# Substitutions in a nanobody directed at kinase-associated lipoprotein B

Target, kinase-associated lipoprotein B from Bacillaceae: MELSQAKYKSGIYIGNVLEVRKEENRALFQVLAVLTHPNQGDLHHPKQIDVPFFHERKALAYLEKAWVPFSTVKPYEGELPDYGSSLKAAWEAACERLRSDDSDWAVKSLQLLQEVRKEYRF

Starting nanobody (both chains numbered sequentially): EVQLVESGGGVVQPGGSLRLSCAASGFTVSTKAMAWYRQAAGIERELIASIGRSGLALYVDSVKGRFTISRDNSENTMYLQMNSLRAEDTGLYYCARWDRKGSGGVYWGQGTLVTVSS

Modelled complex:
Amino acid sequence: MELSQAKYKSGIYIGNVLEVRKEENRALFQVLAVLTHPNQGDLHHPKQIDVPFFHERKALAYLEKAWVPFSTVKPYEGELPDYGSSLKAAWEAACERLRSDDSDWAVKSLQLLQEVRKEYRF
Amino acid sequence: EVQLVESGGGVVQPGGSLRLSCAASGFTVSTKAMAWYRQAAGIERELIASIGRSGLALYVDSVKGRFTISRDNSENTMYLQMNSLRAEDTGLYYCARWDRKGSGGVYWGQGTLVTVSS
């Protein structure tokens, strides 16, 4: 079975496409690993702190299914990492990028990522 | 060389107050985002408060209204004023500066112990 990657609410994942609805720009995607941890805050106001809700956002779980934009689906040309290892690496990479940013958005996002970390089992 | 040195920890009764200090060298405290963490016995360090370059202070729910983070550029020092202390606030308190290249990405102090007991 060929692996795909897809984007969901700023997170990027490796997984399987189970169903495609091209007319609706949707694909049913089952997560096997995390490439990029989703951003915190408001998806419609990226990298901004002054928003009505600054959302805490977890990565999609192992084998979780989500309808993703079909336009973000592309073949994945690599080895499939262990989900737990990939989640830890993606979370750590997100934290490192935010620590280097120094903006108020980055500071608040780091605080939320520490809370999200408590729900992960690594 | 960046160094962070915490001080001001001690033994205090419930309801008491302490002010922790984080003396910085190798950078100016107002130029970087900084944070306080605490570590209770047997658990990982947890972020409790942060202050951005703008001076924006953020707190976790467990300390909101009781703790205040601040800094003083003339002393090149970050502070944590802790009021209404509770037994669950007992732990080792670390100051941190996040923007570190390499593993971990954080400059840490060595910690200062706070014990809240009657």

All structures here are modelled, and the effects on binding are estimates that no experiment has tested.

## 1. G52T

Binder G52, in CDR2, only grazes target D104 and V107. With G52T, predicted binding improves, and this candidate becomes the template. Threonine packs against both residues and hydrogen-bonds to D104. Its hydroxyl and methyl groups probably suit a site where an acid adjoins a hydrophobic side chain.

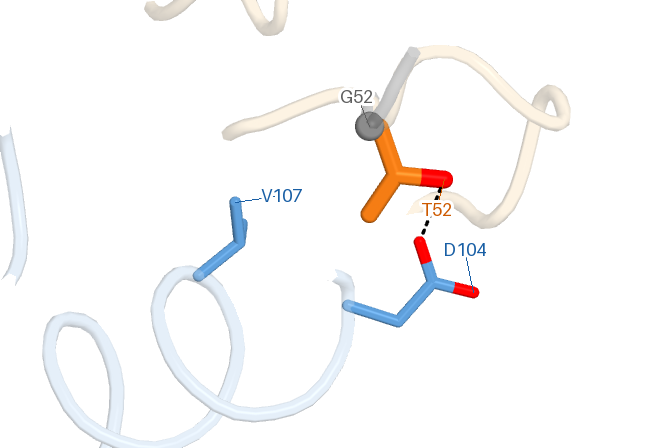
G52T with target D104 and V107, showing the old side chain in gray, the new in orange and target residues in blue. Dashes in these pictures mark polar contacts in a single prediction; some don't hold up in repeat predictions, and the text doesn't count them.

## 2. A33K

Binder A33, in CDR1, hydrogen-bonds through its backbone to target D102. In the models, A33K appears to compromise binding severely. No reliable complex emerges, perhaps because lysine is too long for a position so close to the target.

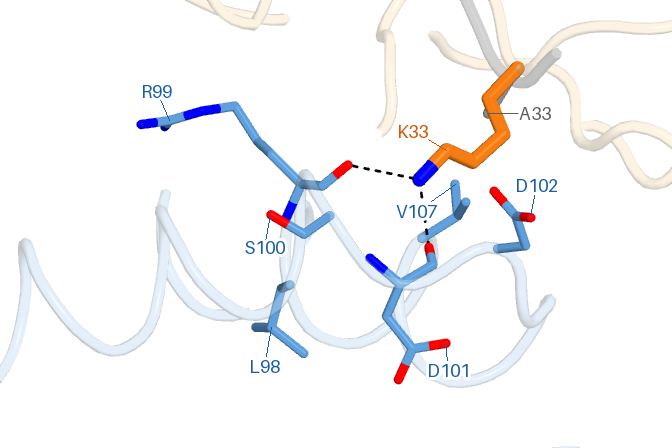
A33K with target L98 through D102 and V107.

## 3. L58E

Binder L58, in CDR2, rests against target V107, K108 and Q111. Against the template, L58E likely loses heavily on predicted binding. The candidate cannot be placed with confidence. Burying a carboxylate presumably costs more than pairing with target K108 could return.

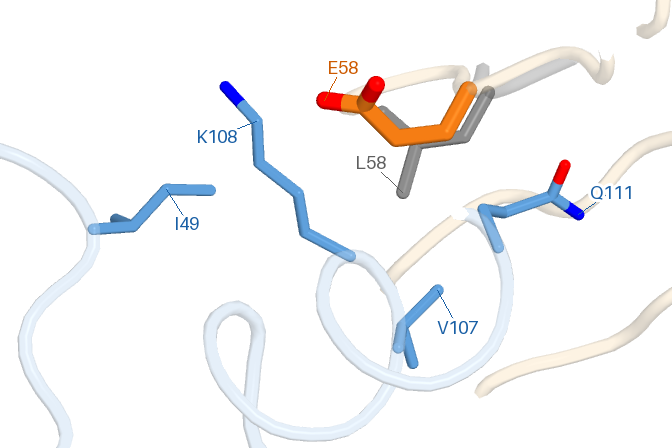
L58E with target I49, V107, K108 and Q111.

## 4. D99G

Binder D99, in CDR3, shares a backbone hydrogen bond with target R99, touches target S100 and lies near the acidic target D102. It would seem that D99G leaves predicted affinity higher, and it joins the template. The backbone bond persists, binder R100 gains one to target S100, and binder A33 now packs against target D102. Relief of charge repulsion is a plausible cause.

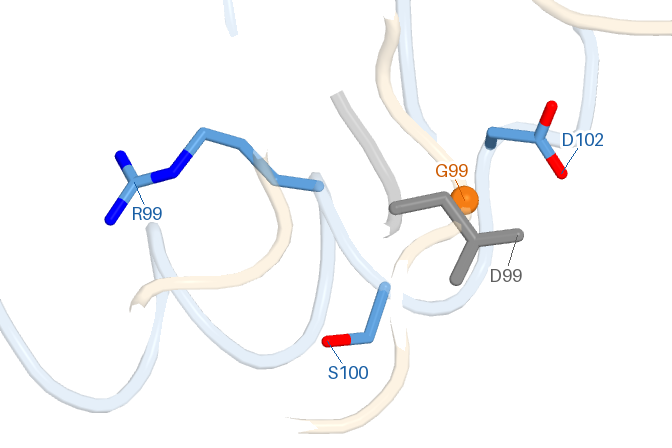
D99G with target R99, S100 and D102.

## 5. G105L

Binder G105, in CDR3, brushes target E96, R99 and S100. The computed consequence of G105L is much weaker binding. Leucine finds no lasting partner, and contacts shift elsewhere, with binder R100 losing its bond to target S100. The loop may need glycine's small size or backbone freedom.

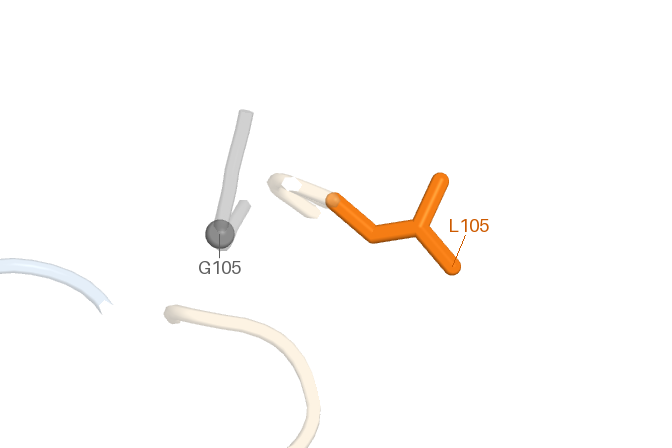
G105L, with the old binder overlaid on the new pose and no target residue near enough to draw.

## 6. R53Y and G104E

Binder R53, in CDR2, forms a salt bridge with target D102, while the backbone of binder G104, in CDR3, hydrogen-bonds to target R99. Per the modelling, R53Y with G104E appears to undermine binding badly. No dependable pose results. Losing the salt bridge or crowding CDR3 could be responsible, but the two effects are not separated.

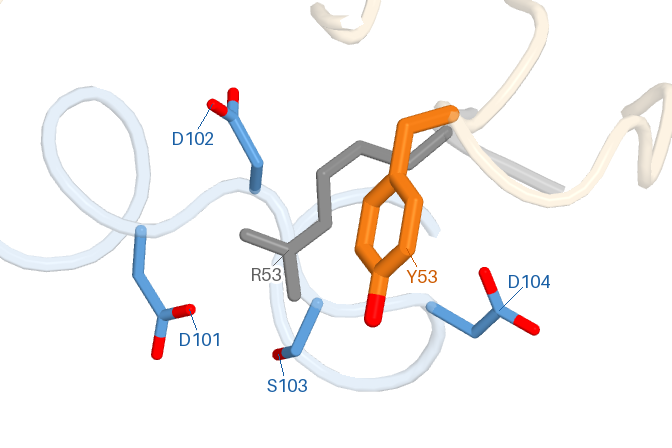
R53Y with target D101, D102, S103 and D104.

## 7. G105S

Binder G105 has only marginal contact with target E96, R99 and S100. Against the template, G105S is predicted to lose by a wide margin. Serine, like leucine, makes no stable target contact. That so small a side chain is costly suggests a loop conformation that depends on glycine.

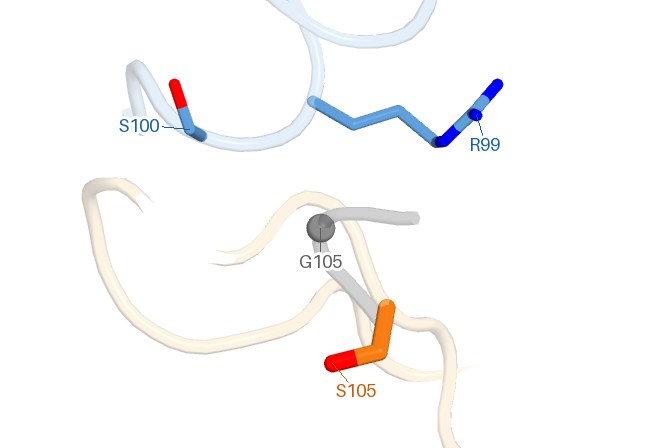
G105S with target R99 and S100.

## 8. W98Q and G104E

Binder W98, in CDR3, lies against target R99, V107 and L110, and binder G104 bonds to that same arginine. W98Q with G104E would seem to leave computed affinity far lower. The models settle on no trustworthy arrangement. Loss of aromatic packing may contribute, though G104E, common to this candidate and candidate 6, could explain both.

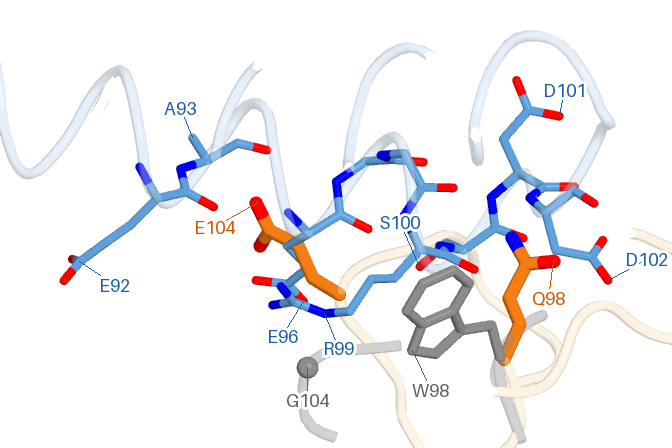
W98Q and G104E overlaid on the earlier design's pose, with target residues including E96, R99 and D102.

## 9. G99P

Binder G99 makes a backbone-to-backbone hydrogen bond with target R99. With G99P, modelled binding worsens sharply, and the binder's placement becomes uncertain. Proline lacks an amide hydrogen and restricts the backbone, either of which could disrupt that bond.

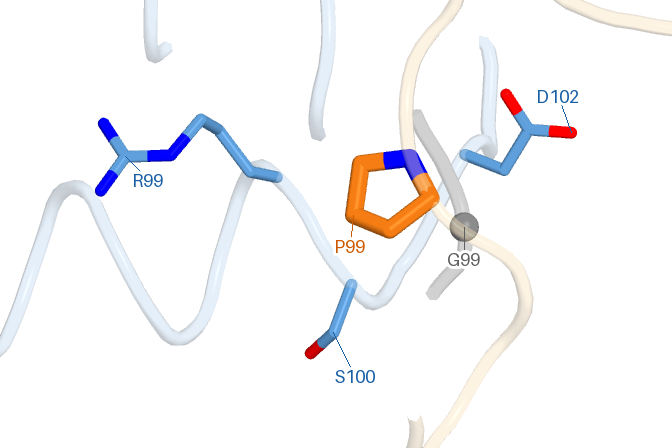
G99P with target R99, S100 and D102.

## 10. K32R and R53K

Binder K32, in CDR1, scarcely reaches target D102, the salt-bridge partner of binder R53. By the calculations, K32R with R53K appears neutral, so the template stands. Both new side chains form salt bridges with D102. A second cation may add little to an acid that is already paired.

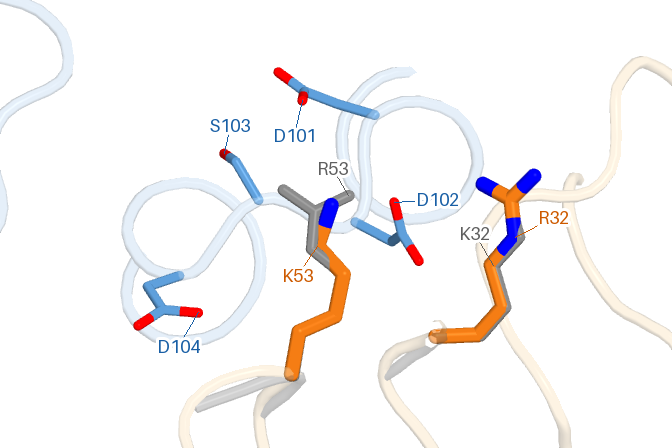
K32R and R53K with target D101 through D104.

## 11. G99A and G105E

Binder G99 bonds to the backbone of target R99, and binder G105 skims target E96, R99 and S100. Against the template, G99A with G105E likely falls far behind in predicted binding. Neither new residue keeps a consistent target contact. CDR3 may be distorted, though the pair does not reveal each substitution's share.

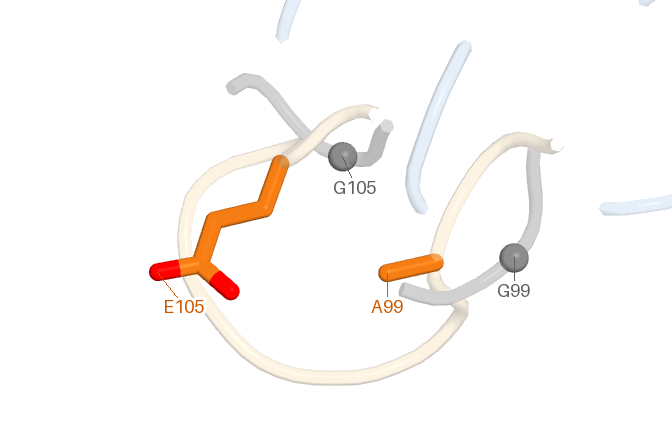
G99A and G105E, with the old binder overlaid on the new pose and no target residue near enough to draw.

## 12. V106E

Binder V106, in CDR3, leans on target R99. It would seem that V106E leaves expected affinity much lower. Glutamate keeps the packing and even adds a salt bridge to R99, so local contacts do not explain the result. The cost of desolvating the acid may matter, as may backbone hydrogen bonds lost elsewhere.

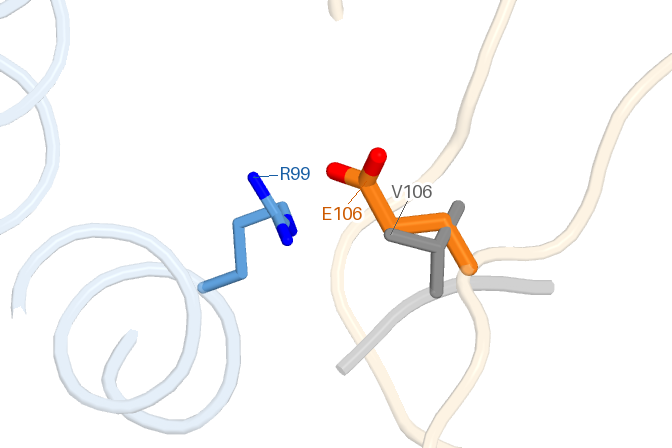
V106E with target R99.

## 13. G105E

Binder G105 sits just within reach of target E96, R99 and S100. For G105E alone, computed binding drops steeply. Glutamate holds no target contact, and binder G99 loses its backbone bond to target R99. This again points to a need for glycine, and could account for candidate 11 without implicating G99A.

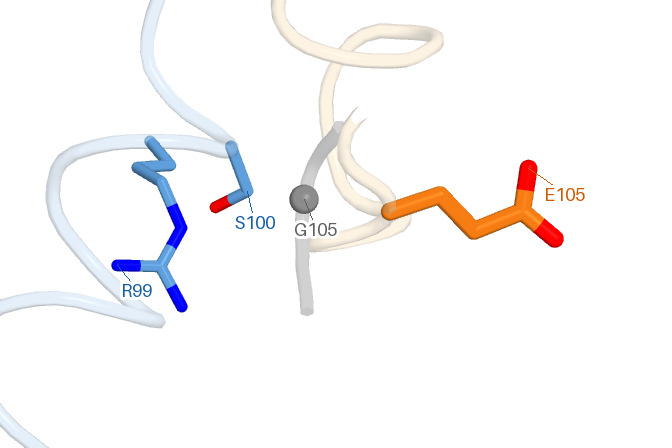
G105E with target R99 and S100.

## 14. A33G

Binder A33 both packs against target D102 and hydrogen-bonds to it. In the models, A33G appears to weaken binding. The backbone bond survives, but the packing goes. Alanine's methyl group probably fills a small space or steadies CDR1, at a site where lysine seems too large.

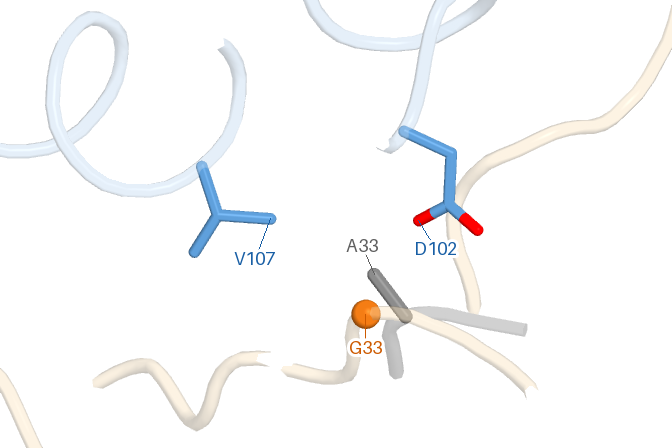
A33G with target D102 and V107.

## 15. W98Y and V106A

Binder W98 covers target R99, V107 and L110, while binder V106 also touches R99. Against the template, W98Y with V106A likely wins on predicted binding, and both are carried forward. Tyrosine keeps all three partners and adds target D102, whereas alanine hardly meets R99. Binder framework residue E44 gains a salt bridge to target K88 but nears the like-charged target E92. The smaller pair may let CDR3 seat better, although neither substitution can be credited alone.

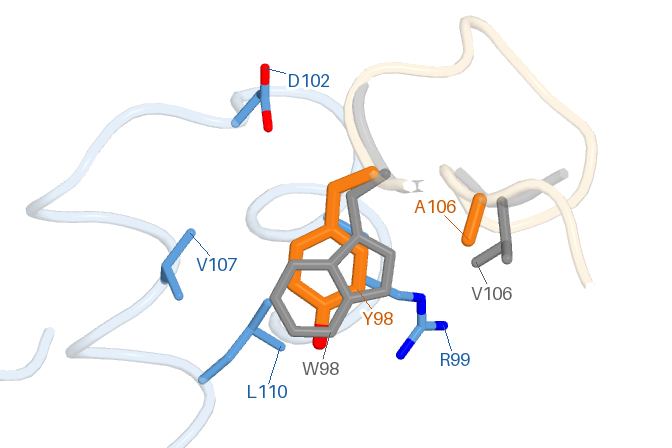
W98Y and V106A with target R99, D102, V107 and L110.

## 16. R53K

Binder R53 lies against target D102 in a salt bridge. R53K would seem to leave predicted affinity about where it was, and the template is unchanged. Lysine reproduces both interactions, suggesting that positive charge matters more here than the group carrying it.

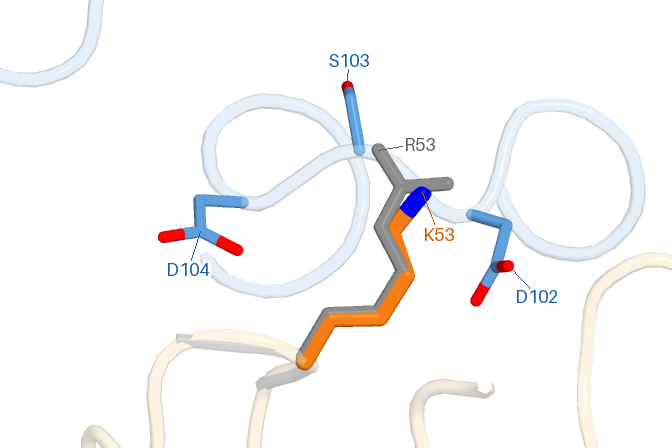
R53K with target D102, S103 and D104.

## Final design and target preferences

Candidate 15, carrying G52T, W98Y, D99G and V106A, is the best overall and is predicted to bind far better than the starting nanobody.

Final sequence: EVQLVESGGGVVQPGGSLRLSCAASGFTVSTKAMAWYRQAAGIERELIASITRSGLALYVDSVKGRFTISRDNSENTMYLQMNSLRAEDTGLYYCARYGRKGSGGAYWGQGTLVTVSS

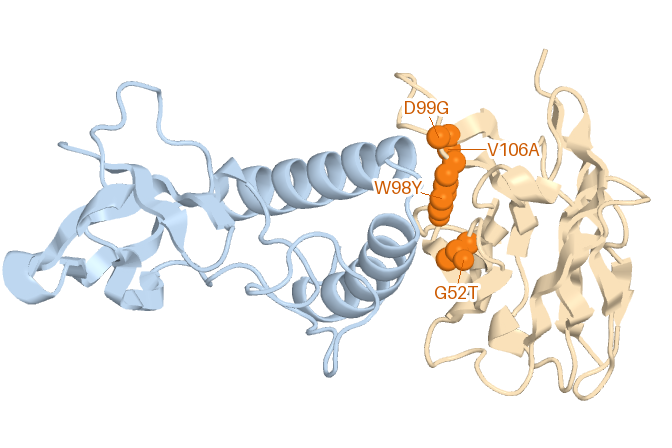
The final complex, with the target in pale blue, the binder in pale orange and side chains that differ from the start as orange spheres.

Around target D102 and D104, the predictions favor a binder with alanine at 33, threonine at 52 and arginine or lysine at 53. Along the target surface formed by R99, V107, L110 and Q111, they favor leucine at binder position 58 and an aromatic ring at 98, best as tyrosine paired with alanine at 106. Binder framework residues E44, L47 and V60 extend the modelled interface over the target's helices, but their alternatives are untested.

In CDR3, the predictions favor glycine at 99 and 105, and tentatively at 104, which is varied only alongside other substitutions. They disfavor lysine or glycine at binder position 33, proline at 99 and acids at 58, 99, 105 and 106, even where a basic target residue lies nearby.